# Substitutions in a nanobody designed against a CENP-V/GFA domain protein

The starting design is a nanobody (VHH) modelled against a CENP-V/GFA domain-containing protein from Vibrionales.

Target sequence: MTNIIHTGECACGLVQLRCKDEPLRTSICHCFECQKRTGSVFGVQAKFDKEQVILDGDTTNYTRISDDGNEVKYEFCPACGTTMRLLLSTAPEIVVVPVGIFNNTEFHEPKVSIYEQRKHGWVSFECTMEHIQ

Starting nanobody sequence: EVQLQASGGGLVQPGGSLRLSCAASGISLSDVEPSWYRQAPGKQREVVATIFPLGITDYQDSVEGRFTISRDMAKNTVYLQMNSLKPEDTAVYFCNAFEIKPDFRLYWGQGTQVTVSS

Backbone model:
Amino acid sequence: MTNIIHTGECACGLVQLRCKDEPLRTSICHCFECQKRTGSVFGVQAKFDKEQVILDGDTTNYTRISDDGNEVKYEFCPACGTTMRLLLSTAPEIVVVPVGIFNNTEFHEPKVSIYEQRKHGWVSFECTMEHIQ
Amino acid sequence: EVQLQASGGGLVQPGGSLRLSCAASGISLSDVEPSWYRQAPGKQREVVATIFPLGITDYQDSVEGRFTISRDMAKNTVYLQMNSLKPEDTAVYFCNAFEIKPDFRLYWGQGTQVTVSS
């Protein structure tokens, strides 16, 4: 029962990502960096152990520095711009994957929503979550 | 320095129970999402249970109904009560803690062995 493979792809299909088994967790982040990265009103990301994730294809990256001085690296398709994964210097053993690349409306629902002081006021969620400002 | 100290493992027969403890120092449990993980020989580490800062819990399907994650905020300690143990629950059990923000910093404790054999 642990032989599930989650397959994700960039918009143009040149970069693909496979994740074995279930994510460690799924979360929603309303911080402005997640809003900028997605071009939308929040990010939804799944965290996997790095050994669960295989990426195929060539990516380009962008590294930003968090408010606490730690690196966050975005790996994205150079042709279409889709972000395929994020790497955190503070947690190098995990890989963060934007849920939207999986094309799966039944993907593991989030249990926590953070930075809700930045949440757009017209957004609400039906899933049961902790709501953290 | 943040430290997570897991204890309470041991040898039990199928159907038995154990209670694991993970004592945290250097960080408050109100600031993190603690989880219990397990790793059997030759297998990937897998999440077993998580308790979120405000008390929501989440369980792997194979342990739901048998295991209970809880915490004692006064002792800064997370627990995993494991009931109706099966041989397939044999593994090294680890606790960790994710800081939810700003940077999702991750802390790991040392493992404790749980062995379920007839």

Residues are numbered sequentially along each chain, without an antibody numbering scheme. The nanobody's CDR2 lies along the target strand carrying E130, hydrogen-bonding to that residue through its backbone. CDR3 covers target L88, I94 and I114 and reaches polar residues around N70 and T90. In CDR1, E33 forms a salt bridge with target R25.

All structures and binding effects here are model predictions, not experimental results. Each mutant is compared with the parent sequence, the best design up to that point.

Mutant 1. D58Y ranks worse. The CDR2 aspartate only grazes target K111, and with tyrosine the model cannot place the nanobody reliably. The ring may be awkward to accommodate, but there are no dependable contacts to confirm this.

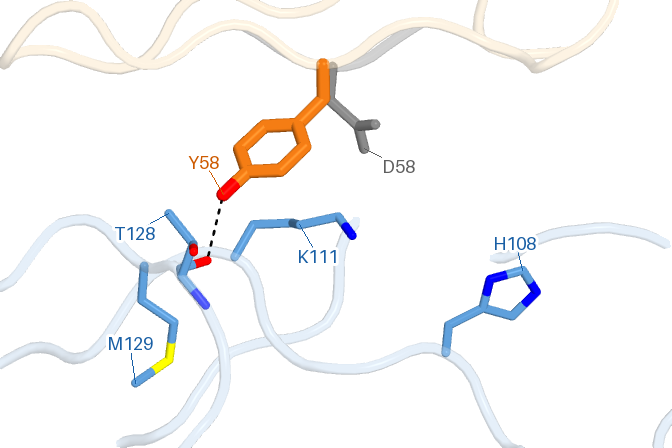
D58Y near target K111 and M129, with the old side chain gray, the new one orange and target residues blue. Throughout, dashed lines are the polar contacts of just the one model drawn; a bond that most other predictions lack is treated as absent in the text.

Mutant 2. K101T ranks far worse. In CDR3, the lysine lies against target Y115 and hydrogen-bonds to the backbone of Q133. The mutant's pose is uncertain, but a short threonine probably lacks the reach to do both.

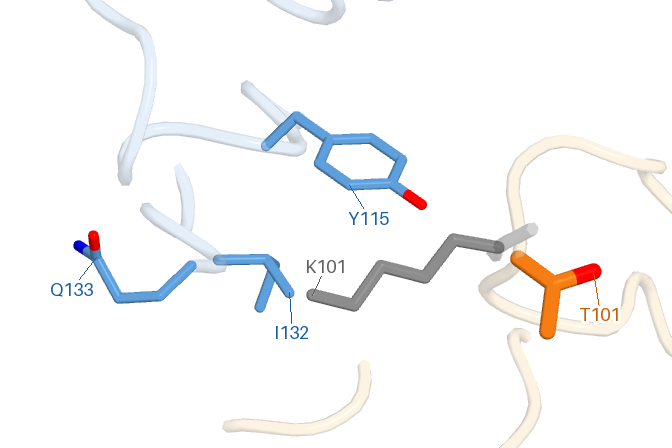
K101T with target Y115, I132 and Q133.

Mutant 3. With L54V, the design ranks far worse and has no reliable placement. The CDR2 leucine meets target E130 through both close contact and a backbone hydrogen bond. Valine is also hydrophobic, but it is shorter and branches next to the backbone, which may disturb that arrangement.

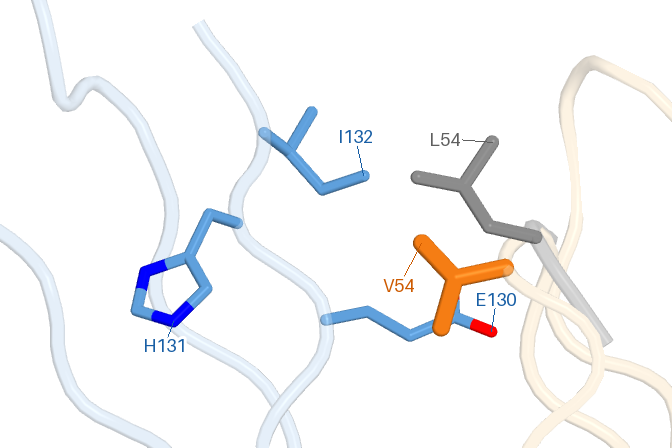
L54V, overlaid on the parent's pose, beside target E130, H131 and I132.

Mutant 4. G55M+I100F ranks far worse. In the parent, the backbone of G55 bonds to target E130, while I100 in CDR3 rests on target I114. Both substitutions add bulk, and either could account for the model's failure to settle on a pose.

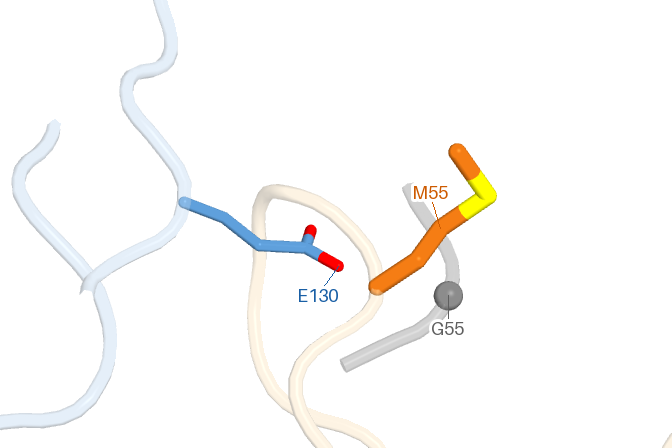
G55M, overlaid on the parent's pose, beside target E130.

Mutant 5. G55L+N96F ranks worse, and its placement is uncertain. N96, at the base of CDR3, has only marginal contact with target R25. Glycine allows backbone angles that other residues resist, so CDR2 may need G55 to reach target E130, although neither mutant changes it alone.

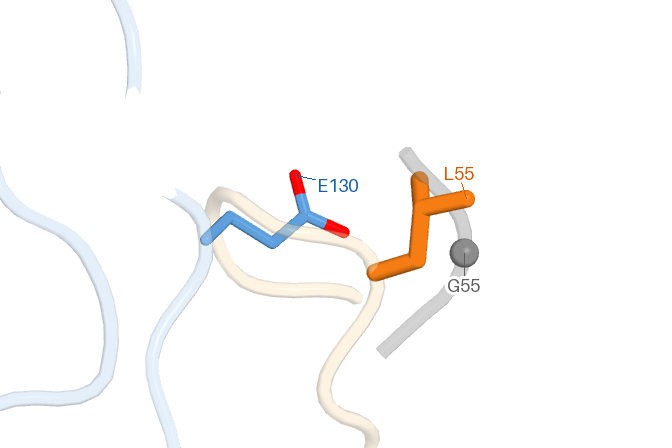
G55L, overlaid on the parent's pose, next to target E130.

Mutant 6. F52L ranks better and becomes the parent sequence. The CDR2 leucine keeps the ring's contacts with target K111 and E130 but lets go of V112. Salt bridges appear from nanobody E33 to target K47 and from D58 to target K111, and L106 gains a backbone bond with target T90. The smaller side chain may let the nanobody reseat, outweighing the lost contacts of S35 and Y37 with target R25 and L24.

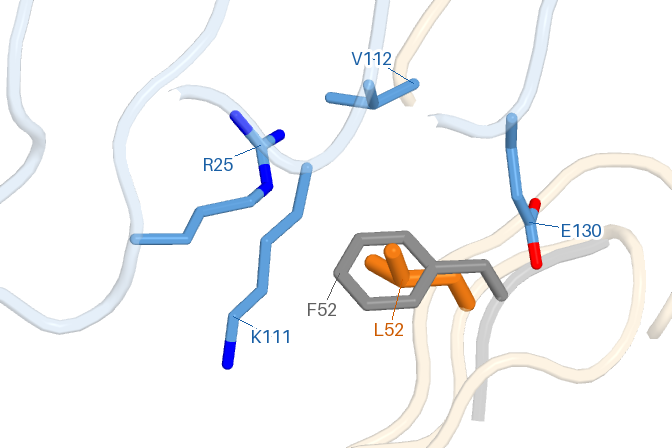
F52L among target R25, K111, V112 and E130.

Mutant 7. L52F+I56T ranks worse. The restored phenylalanine touches target V112 again, and the salt bridge from E33 to target K47 disappears. In CDR2, T56 trades isoleucine's contact with target M129 for an extra hydrogen bond to E130. Undoing the helpful F52L is the likelier cause of the decline.

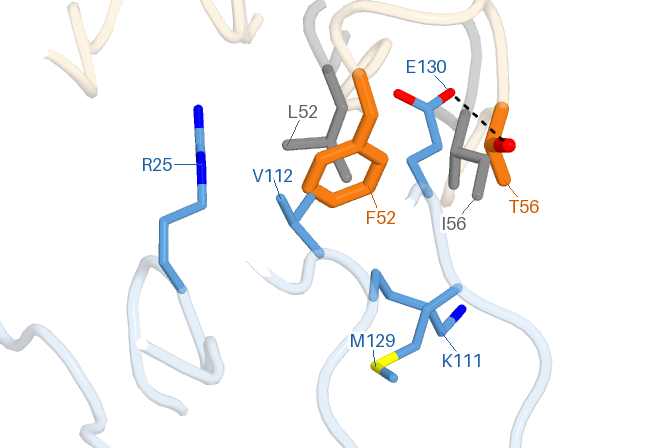
L52F+I56T with target K111, V112, M129 and E130.

Mutant 8. F104Y+R105T, in CDR3, ranks worse. Y104 still touches target L88 and I114 but loses the backbone bond to T90, while T105 keeps arginine's contact with T90. Nanobody F98 also slips off target I94, which L106 now touches. A hydroxyl may suit this nonpolar patch poorly, though the substitutions cannot be judged separately.

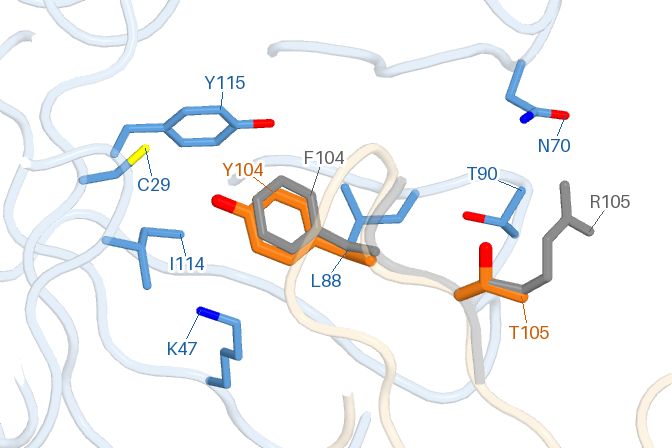
F104Y+R105T near target N70, L88, T90 and I114.

Mutant 9. I56T+P102G ranks far better, and both substitutions are carried forward. T56 again leaves target M129 and adds a hydrogen bond to E130, whose carboxylate is a natural partner for a hydroxyl. In CDR3, P102 only brushes target D68 and Y115, whereas G102 makes a backbone bond to Y115. Either change, or both, could supply the gain.

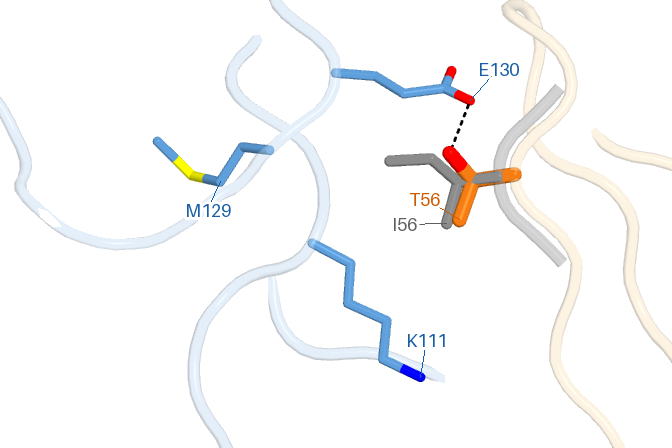
I56T beside target K111, M129 and E130.

Mutant 10. The pair D103K+F104L ranks worse. D103 sits near the like-charged target D68, so lysine might seem attractive, yet it forms no salt bridge and forfeits the hydrogen bonds to target S66 and N70. L104 touches target L88 instead of I114, and R105 loses its bond to target N70. Those polar bonds may matter more than charge repulsion, though L104 could share the blame.

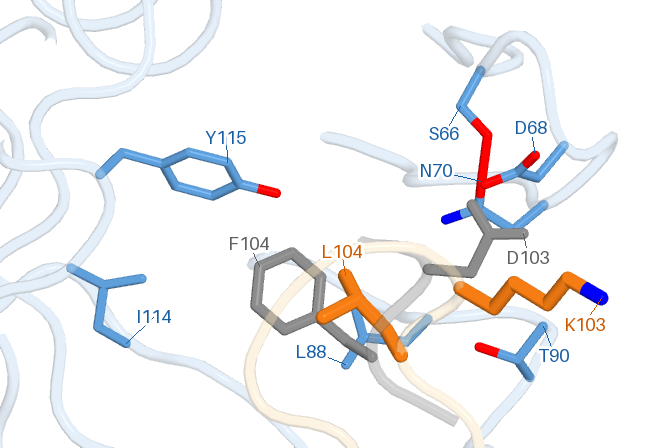
D103K+F104L with target S66, D68, N70, L88 and I114.

Mutant 11. F98P+R105F ranks far worse. In CDR3, the F98 ring spans target K47, L88 and I94, while proline makes no lasting contact. F105 stays against target T90 but cannot replace arginine's hydrogen bond to N70. Nanobody E33 and Y37 also lose their bonds to target K47 and D49, suggesting a wider disturbance.

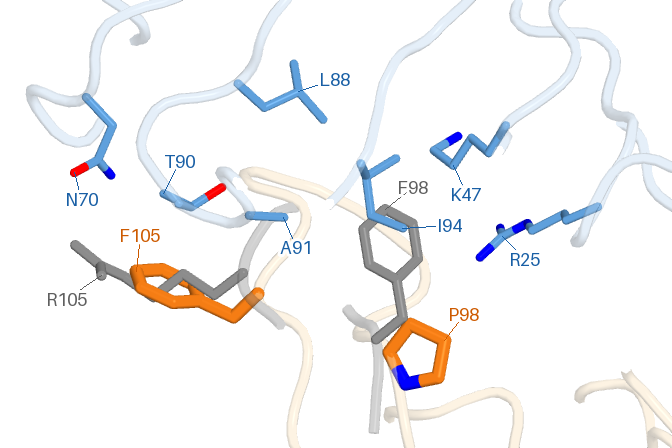
F98P+R105F near target K47, N70, L88, T90 and I94.

Mutant 12. D58E+F98L also ranks far worse. E58 touches target K111 without keeping the salt bridge, and L98 reaches only target K47, leaving L88 and I94. The bonds from nanobody E33 and Y37 to target K47 and D49 vanish again. Leucine may be too small for the ring's job, but its effect is not isolated.

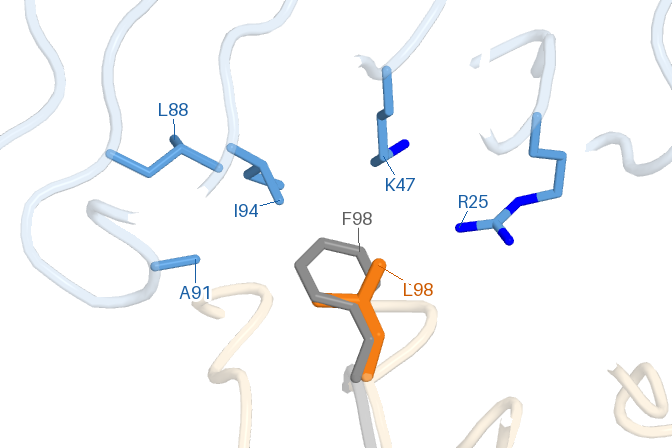
F98L facing target K47, L88, A91 and I94.

Mutant 13. D58I ranks better and gives the new parent sequence. It exchanges the salt bridge with target K111 for contact with R25, and nanobody F98 extends its coverage to target A91. Isoleucine plausibly nestles against the arginine's nonpolar stem. Since tyrosine ranks worse here in the starting design, shape probably matters as well as hydrophobicity.

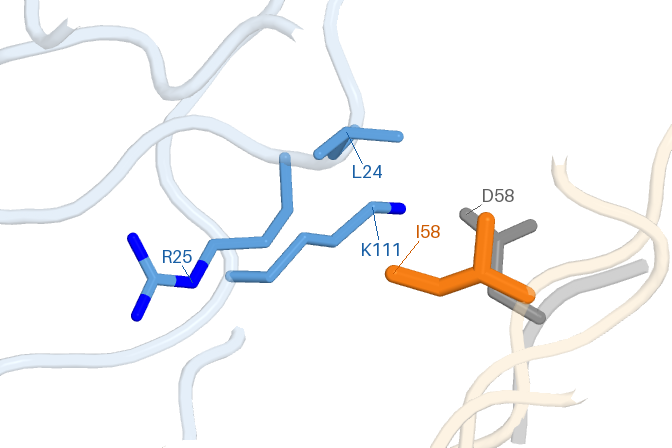
D58I with target L24, R25 and K111.

Mutant 14. Reverting with G102P ranks worse, so glycine contributes in its own right. Proline keeps the backbone bond to target Y115, so that bond does not explain the difference. Instead, D103 loses its backbone bond to target T90, F104 shifts from target I114 to L88, and E33 sits less closely against target R25. Glycine's flexibility probably helps its neighbours settle.

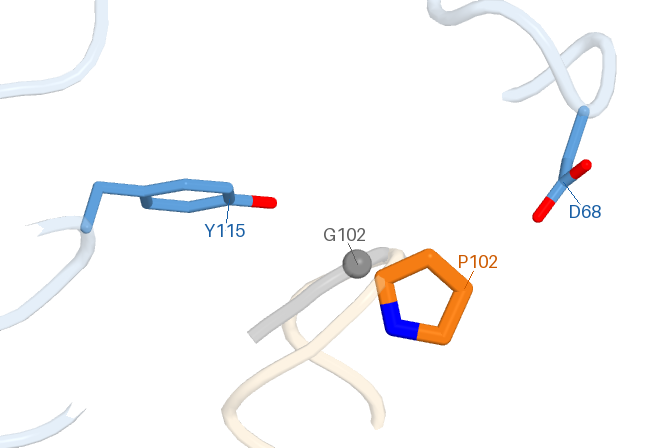
G102P beside target D68 and Y115.

Mutant 15. On its own, F98E ranks far worse. Glutamate gains a salt bridge with target K47 but abandons L88, A91 and I94, and F104 loses its backbone bond to target T90. An ion pair is apparently poor compensation for uncovering this hydrophobic patch.

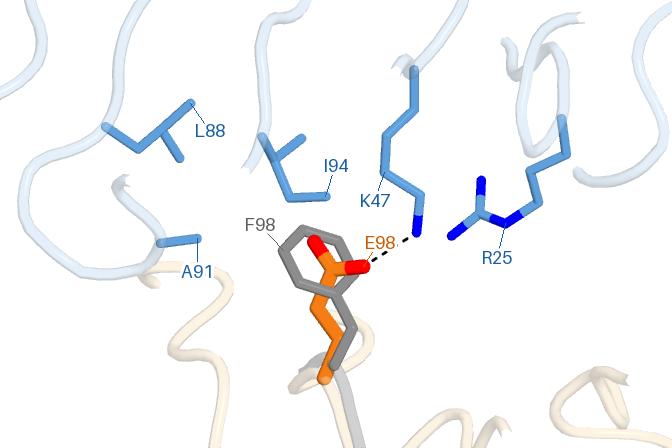
F98E among target K47, L88, A91 and I94.

Mutant 16. F98E+I100L likewise ranks far worse. E98 again pairs with target K47 at the expense of the nonpolar contacts, and L100 only skims target I114, where isoleucine sits snugly. E33 and Y37 lose their bonds to target K47 and D49. Because F98E is already costly alone, this says little about I100L.

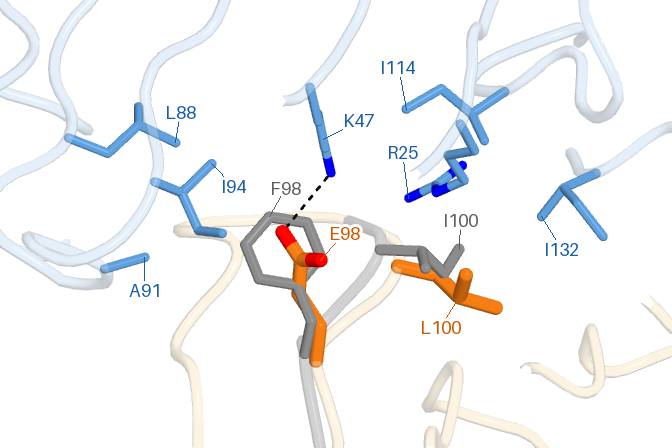
F98E+I100L with target K47, L88, I94 and I114.

Mutant 17. D103E ranks about the same, and the parent sequence stays. The longer acid preserves the hydrogen bonds to target S66, N70 and T90 and adds one to the backbone of D68, whose like charge remains close. Nanobody R105 swaps its bond to target N70 for a salt bridge with D68. These exchanges seem to balance.

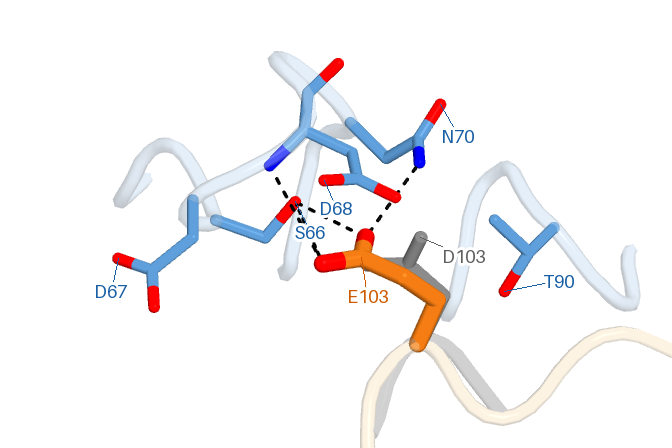
D103E near target S66, D68, N70 and T90.

The best design overall is mutant 13, which carries F52L+I56T+D58I+P102G. It ranks far better than the starting design, and its interface is predicted with confidence.

Final nanobody sequence: EVQLQASGGGLVQPGGSLRLSCAASGISLSDVEPSWYRQAPGKQREVVATILPLGTTIYQDSVEGRFTISRDMAKNTVYLQMNSLKPEDTAVYFCNAFEIKGDFRLYWGQGTQVTVSS

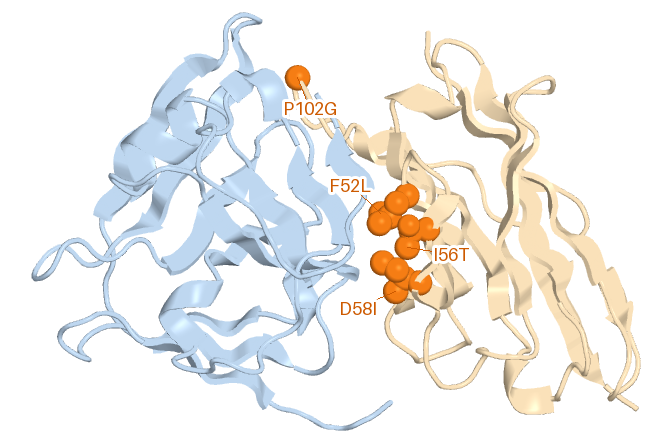
The final complex, with the target pale blue, the nanobody pale orange and side chains that differ from the start as orange spheres.

Against this target, the predictions favor covering the patch at K47, L88, A91 and I94 with phenylalanine at nanobody position 98. Every mutant replacing it ranks far worse, even with a new salt bridge. Elsewhere in CDR3, they favor a long lysine at 101 reaching target Y115 and Q133, a flexible glycine at 102, and either acid at 103 for target S66 and N70. Keeping I100 and F104 against target I114, and R105 beside T90, is prudent, though these are changed only in pairs.

In CDR2, the predictions favor backbone bonds to target E130, with leucine at 54 and, less certainly, glycine at 55 and threonine at 56. Medium-sized aliphatic side chains suit positions 52 and 58, near target K111 and R25. The changes to avoid are aromatic rings at those two positions, valine at 54, threonine at 101, proline at 102, and giving up the ring at 98 for a charge.